# Tuning an antibody Fv against a Burkholderiales DUF302 domain-containing protein

The target is a DUF302 domain-containing protein from Burkholderiales: MSADSKEGTHDNGVVTVASTQGALATADKLEALIRARGLTLFARIDFSGDAARAGLAMPPSQLLVFGNPQAGTPLMQAVPTAALDLPLKVLAWEDADGRAWLSYNAPDYLRARHGLDAGFMKPLSGVVALVEAALKAS

The starting Fv, with VH and VL each numbered sequentially: VH: EVKLQESGAELVKPGASVKLSCKASGYTFTDYAIDWVKQRPGQGLEWIGNIDPGNGNTNYNEKFKNKATLTVDTSSSTAYMQLSSLTSDDSAVYYCARSPAYSRPRIHDVMAFWGQGTSVTVSS VL: DIVMTQSQKFMSTSVGDRVSITCKASQNVKWSLSWYQQKPGKSPKPLIYWISIRATGVPDRFTGSRSGTDFTLTISNVQSEDLADYFCEQSYRGRYTFGAGTKLELK

This is the structural model for those sequences.
Amino acid sequence: MSADSKEGTHDNGVVTVASTQGALATADKLEALIRARGLTLFARIDFSGDAARAGLAMPPSQLLVFGNPQAGTPLMQAVPTAALDLPLKVLAWEDADGRAWLSYNAPDYLRARHGLDAGFMKPLSGVVALVEAALKAS
Amino acid sequence: EVKLQESGAELVKPGASVKLSCKASGYTFTDYAIDWVKQRPGQGLEWIGNIDPGNGNTNYNEKFKNKATLTVDTSSSTAYMQLSSLTSDDSAVYYCARSPAYSRPRIHDVMAFWGQGTSVTVSS
Amino acid sequence: DIVMTQSQKFMSTSVGDRVSITCKASQNVKWSLSWYQQKPGKSPKPLIYWISIRATGVPDRFTGSRSGTDFTLTISNVQSEDLADYFCEQSYRGRYTFGAGTKLELK
């Protein structure tokens, strides 16, 4: 298994960047940005809440699944199995120290994994712009 | 296979200095921190400090900040600890261990890999 | 600095027993709490990290738990190979502190 991701792309395709807010606040900001940009929030999965309901504990961890069918449908028409990794998603989570992070699949990783044409890099890169916007303002 | 190979036993006189080494293999040296831990005979573990080979940053236990100096040579994947002004209280086994670098998410927050230990005996 | 207190220096037990080794942190360490086992003449071996997650190869008779800043390592069905020194360790914000250790001995 690969070691933990460094800043930027790692050999497992996971990009992880530090957040300036806690994981829940970061997830709330991401949701607001998704909606403000006219994107669809398909799901917001609360892994730590699910753990608590099962009598287990873990630090805050929330997955936001989002997208735009106009951008995503051509990808899945070209390579139907790309749907395993779509819609795009971003994880807001806290590590053992309570530091907050954002993680997502690198666009280059997704493109290479599914053999997608280079023309699909722009729709795959939507997660990067969203994450950058979430980190800019408090 | 991750391996930390420490240098051999040292017999030294009070007041001298000694430099211990810890050669890492089986992983990318700059991806993890190296920690140093002291254990006197029959005693517990004391954290001395760590060094991040990726950026050279060090953290020291305040007790050891004037005793130990941590350095790395990234070209040889080797971490070093110099102990200065040795006294009989410095007689101990010294371990190096690999830990997660603080600059990264704290996912594997444990010293999973340890060297075999270097015995230092300070004798007058 | 964060102090980790293991108030029990020694514990006597018998094979098959259930024992609990305790450790108190002087302040909140979040999830950055680990347990190590050390046998004579050997390097420490990780047992538990993130309070309750067993390291690779550690039998499920070892469990870790937390109540506030009090941490517990529980060994169910003690085996002869479990006789060792046990240390708690905090690593909050990349600075490490060990407890003084608890030696588990046969009665």

Every structure here is a model, and every binding outcome is a prediction rather than a measurement.

## Trial 1: VH P105E and VL G94V

What happens with P to E at VH position 105 and G to V at VL position 94? The modelled interaction gets much weaker, so the starting design remains the template. In CDR-H3, P105 lies against the target's W93 and W101, while G94 in CDR-L3 only grazes target D97. The variant cannot be placed reliably, but a charged glutamate probably suits those aromatic rings poorly.

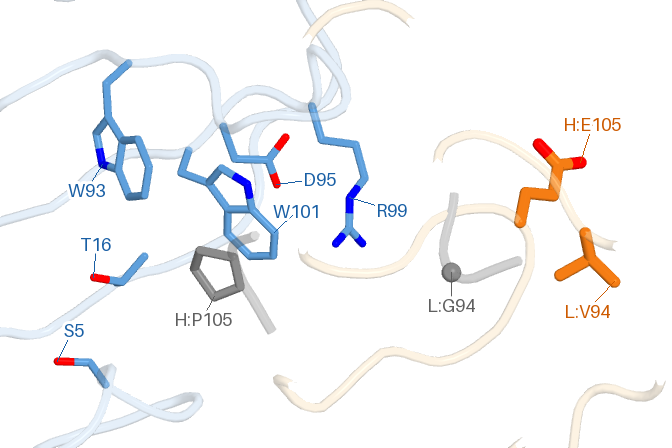
VH P105E and VL G94V overlaid on the template's pose near target W93 and W101, with old side chains gray, new ones orange and target residues blue. Each close-up shows one of several predicted models, with close polar atoms joined by dashes; a bond that most other predictions lack is treated as absent in the text.

## Trial 2: VL S32L and W50V

How does VL take S to L at position 32 and W to V at position 50? The modelled interaction weakens sharply, and both are dropped. S32 in CDR-L1 hydrogen-bonds to target D97 and the backbone of A96, and W50 in CDR-L2 covers target P59, D95 and A96. No dependable pose emerges. Leucine may crowd the target's loop, and valine offers far less surface than tryptophan.

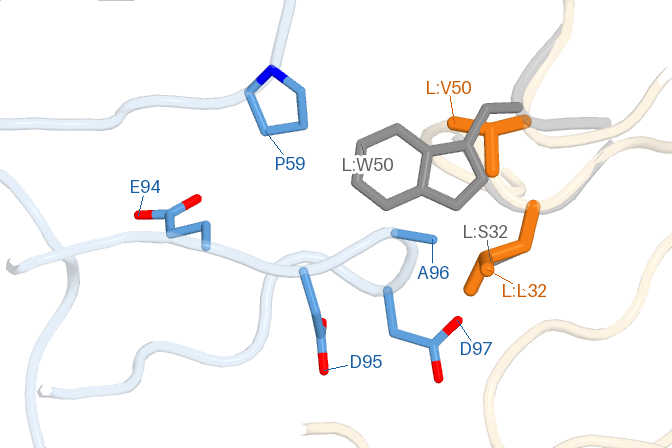
VL S32L and W50V overlaid on the template's pose, with target P59, D95, A96 and D97.

## Trial 3: VH Y102F and D109P

What follows from Y to F at position 102 and D to P at position 109, both in CDR-H3? The modelled interaction gets stronger, and this becomes the template. F102 keeps tyrosine's packing and backbone hydrogen bond with target R99. D109 sat near the target's equally negative D97, whereas P109 rests on target A96 in a shifted pose. Relief of that repulsion is a plausible reason, though neither substitution is tested alone.

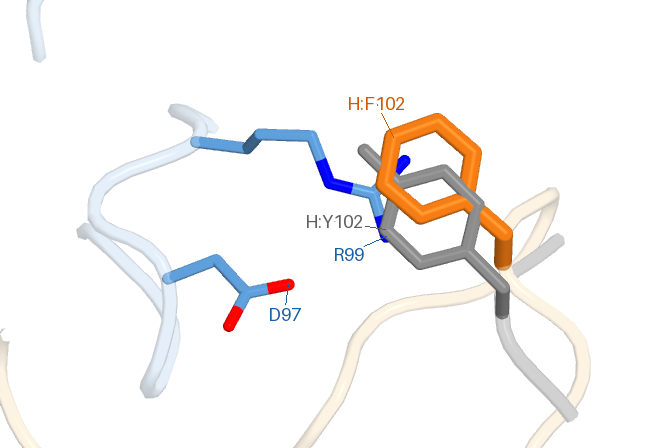
VH Y102F beside target D97 and R99.

## Trial 4: VH D31H and VL S32H

What about D to H at VH position 31 and S to H at VL position 32? The result is a much weaker modelled interaction, and the template stands. Position 31 in CDR-H1 has no lasting target contact either way. VL H32 still hydrogen-bonds to the target's A96 backbone, but only packs against D97. Although VL R93 gains a backbone bond to that aspartate, VL K30 loses it and VL W31 loses target A96. The larger ring seems to dislodge its neighbours.

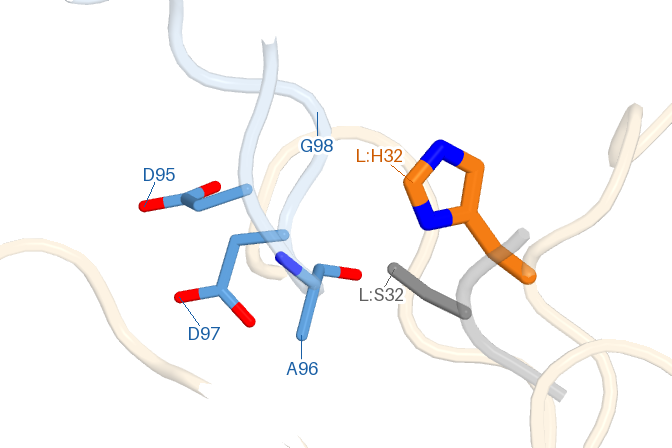
VL S32H with target D95 to G98, the old binder overlaid on the new pose.

## Trial 5: VL S91W and Y92E

How does CDR-L3 fare with S to W at position 91 and Y to E at position 92? The modelled interaction gets far weaker, so neither stays. W91 presses on target D97, which serine only brushed, but E92 gives up tyrosine's packing there, and VL R93 loses its backbone bond to it. The pose moves, bringing VH R98 into a salt bridge with target D4 and VH H108 against target A3. These evidently fail to compensate, and glutamate may be repelled by D97.

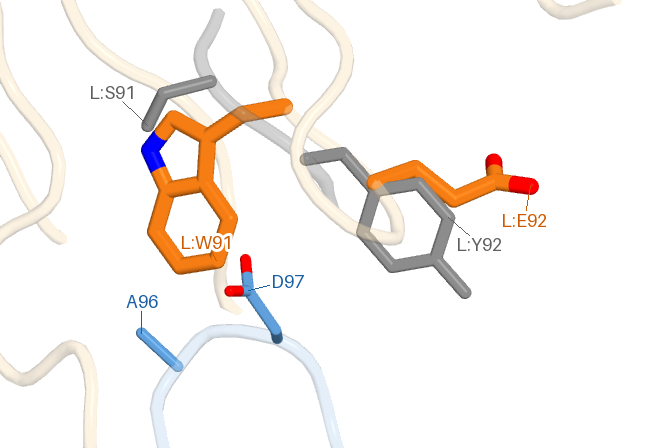
VL S91W and Y92E beside target A96 and D97.

## Trial 6: VH S103Y and VL S32I

What comes of S to Y at VH position 103 and S to I at VL position 32? The modelled interaction becomes much weaker, and both are discarded. S103 in CDR-H3 only skims target W101, while VL S32 bonds to target A96 and D97. With no trustworthy pose the cause is uncertain, but isoleucine, like leucine and histidine, may be too bulky at 32.

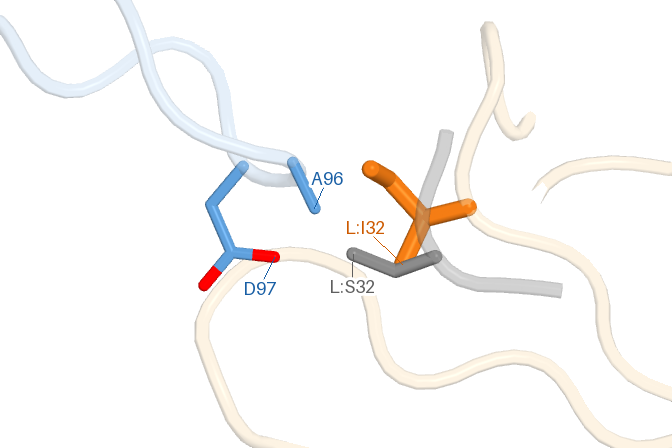
VL S32I overlaid on the template's pose, with target A96 and D97.

## Trial 7: VH F102V and VL S91R

What is the effect of F to V at VH position 102 and S to R at VL position 91? A far weaker modelled interaction leaves the template unchanged. The variant has no reliable pose. Valine may be too short to replace phenylalanine against target R99, or arginine too large for serine's place beside target D97, despite its complementary charge.

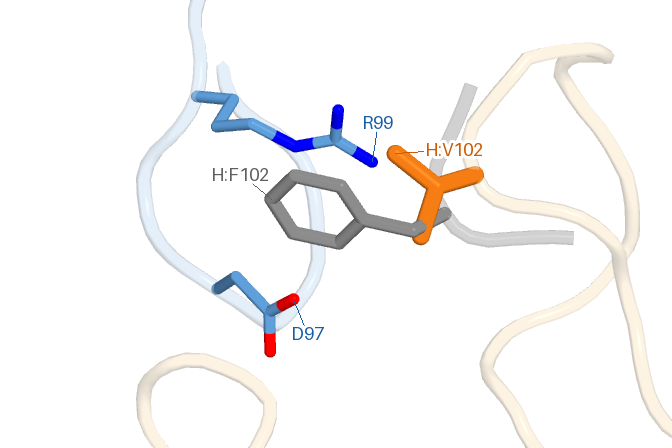
VH F102V overlaid on the template's pose, with target D97 and R99.

## Trial 8: VH R106S and VL Y92F

Where do R to S at VH position 106 and Y to F at VL position 92 lead? The modelled interaction stays about the same, and the template is kept. In CDR-H3, S106 loses arginine's salt bridge to target D97 and backbone bond to A96, but hydrogen-bonds to D97 and retains the backbone bond to D95. VL F92 packs on D97 as tyrosine did. As the pose shifts, VH H108 replaces P109 against target A96. The salt bridge thus appears replaceable.

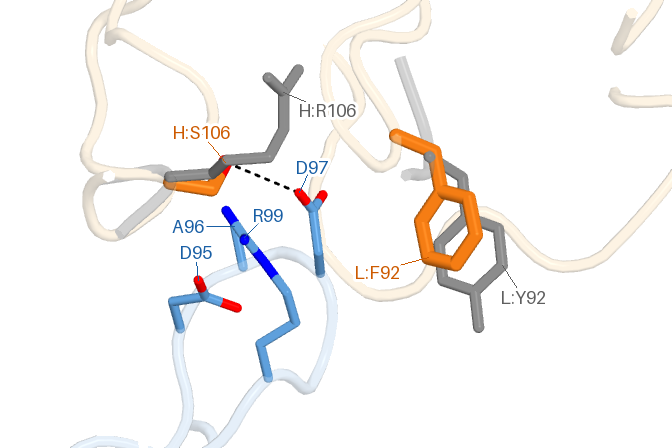
VH R106S and VL Y92F with target D95, A96, D97 and R99.

## Trial 9: VH F102M and R104K

How does CDR-H3 respond to F to M at position 102 and R to K at position 104? The modelled interaction strengthens, giving a new template. Both positions keep their backbone hydrogen bonds to target R99, and M102 still packs against it. Flexible methionine may fit the arginine's long side chain well, but the unchanged contacts do not explain the gain.

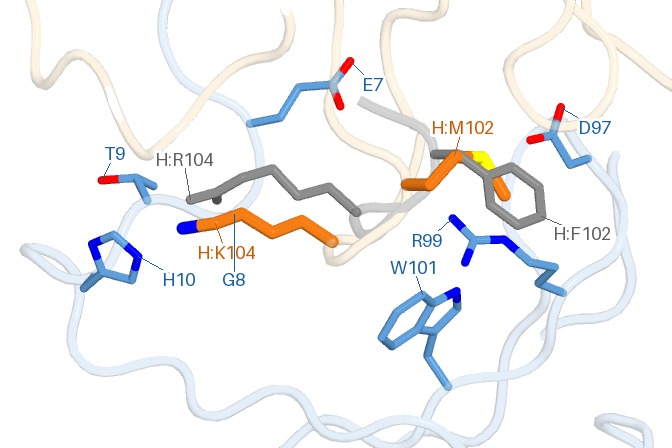
VH F102M and R104K with target D97, R99 and W101.

## Trial 10: VH S99T and VL T56V

What do S to T at VH position 99 and T to V at VL position 56 bring? The modelled interaction gets weaker, and neither is kept. These CDR-H3 and CDR-L2 positions make no lasting target contact before or after. Yet the pose shifts and VH M102 stops packing on target R99, which suggests an indirect effect.

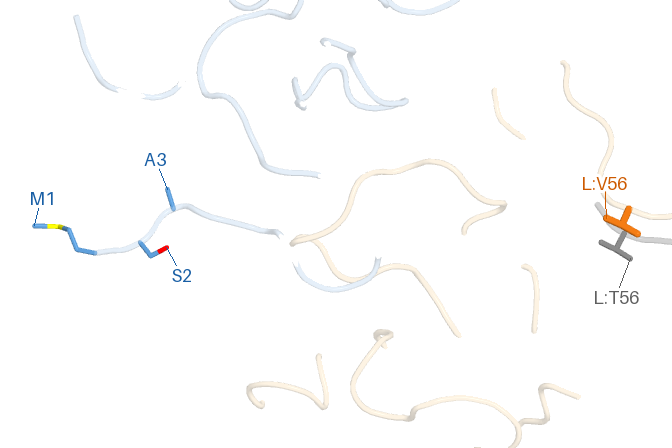
VL T56V with target M1, S2 and A3.

## Trial 11: VH P109D and VL S91G

What happens with P to D at VH position 109 and S to G at VL position 91? The modelled interaction weakens, so the template holds. The restored aspartate loses proline's contact with target A96, while glycine grazes target D97 as serine did. This fits a preference for proline at 109, though glycine could also loosen CDR-L3.

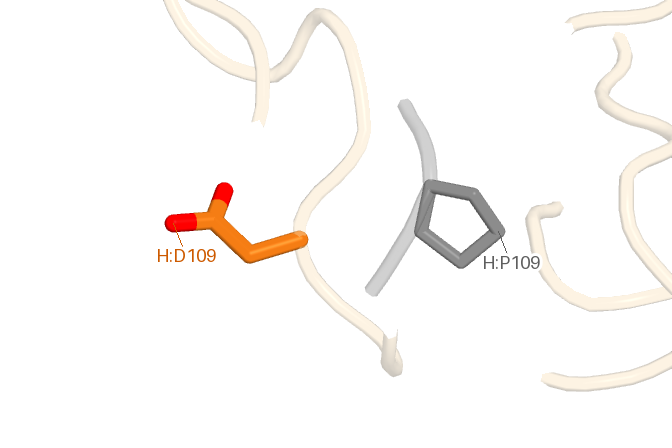
VH P109D, the old binder overlaid on the new pose, with no target residue close enough to draw.

## Trial 12: VH R98Y and P100E

What about R to Y at position 98 and P to E at position 100, early in CDR-H3? The modelled interaction is essentially unchanged, and the template stays. The pose moves, but neither position holds the target with either side chain, which may be why such different chemistry is tolerated.

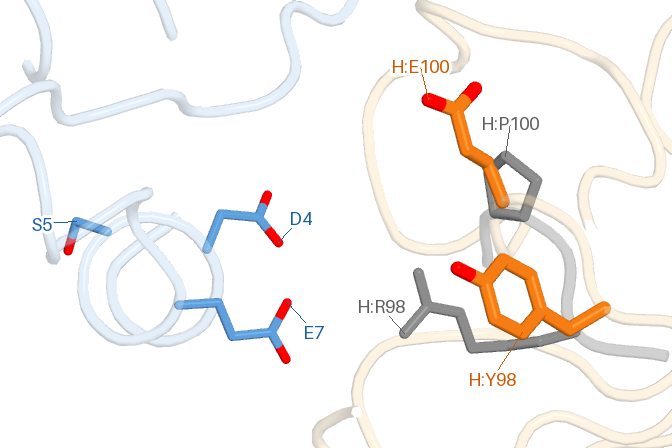
VH R98Y and P100E with target D4, S5 and E7.

## Trial 13: VH H108R and VL S32T

How do H to R at VH position 108 and S to T at VL position 32 fare? The modelled interaction gets stronger, and both enter the template. T32 trades serine's hydrogen bonds for packing on target A96 and D97, suggesting that a close fit matters more here than those bonds. Position 108 in CDR-H3 has no persistent contact before or after, though arginine might favor the acidic target surface nearby. Either substitution could be responsible.

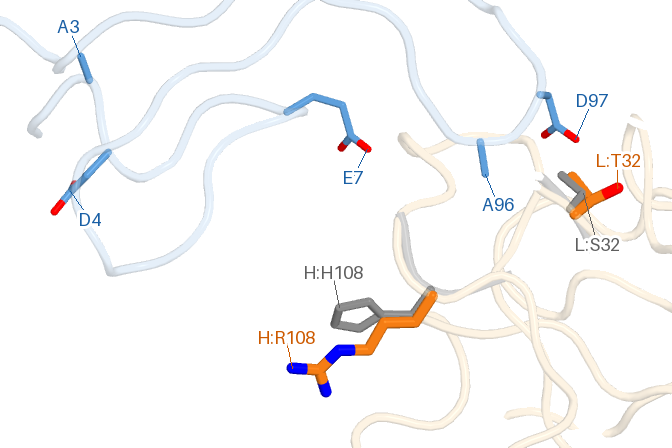
VH H108R and VL S32T with target D4, E7, A96 and D97.

## Trial 14: VH K104R and A112E

What results from K to R at position 104 and A to E at position 112 in CDR-H3? The modelled interaction holds roughly steady, and neither is adopted. Position 104 bonds to target R99 through its backbone with either side chain, and 112 makes no lasting contact. This hints that methionine mattered more than lysine in trial 9.

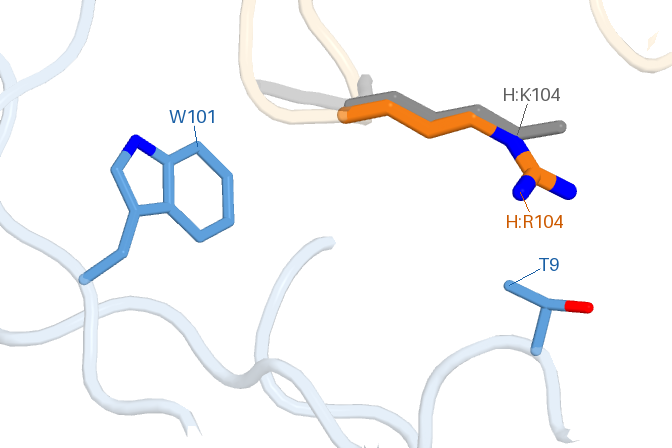
VH K104R with target T9 and W101.

## What this target wants from a binder

The best design comes from trial 13 and carries VH Y102M, R104K, H108R and D109P with VL S32T: VH: EVKLQESGAELVKPGASVKLSCKASGYTFTDYAIDWVKQRPGQGLEWIGNIDPGNGNTNYNEKFKNKATLTVDTSSSTAYMQLSSLTSDDSAVYYCARSPAMSKPRIRPVMAFWGQGTSVTVSS VL: DIVMTQSQKFMSTSVGDRVSITCKASQNVKWTLSWYQQKPGKSPKPLIYWISIRATGVPDRFTGSRSGTDFTLTISNVQSEDLADYFCEQSYRGRYTFGAGTKLELK

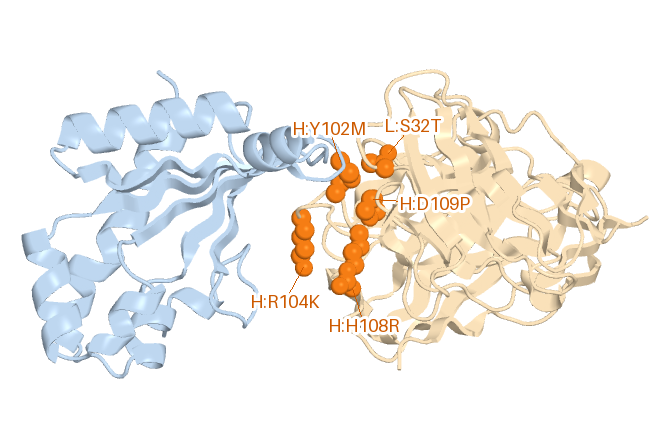
The final complex, with the target pale blue, the binder pale orange and side chains that differ from the start as orange spheres.

Its modelled interaction is much stronger than the starting design's, and its interface is predicted with confidence. Since substitutions came in pairs, individual preferences remain inferences.

The predictions favor enclosing the target's A96 and D97 loop with VH R106 and P109 and VL K30, T32, Y92 and R93. VL 32 appears to need a small side chain and VL 92 an aromatic one, while VH 106 can be arginine or serine. The broad rings of VL W31 and W50 cover the target's neighbouring loop around P59.

On the target's strands, the models favor nonpolar VH P105 against T16, W93 and W101, with VH I107 also on W93. Target R99 takes backbone bonds from VH 102 and 104, with methionine or an aromatic ring packing at 102 and either lysine or arginine at 104.

The predictions argue against bulk at VL 32 or 91, shrinking VL W50 or VH 102 to valine, and placing acidic side chains near target D97 or against its tryptophans.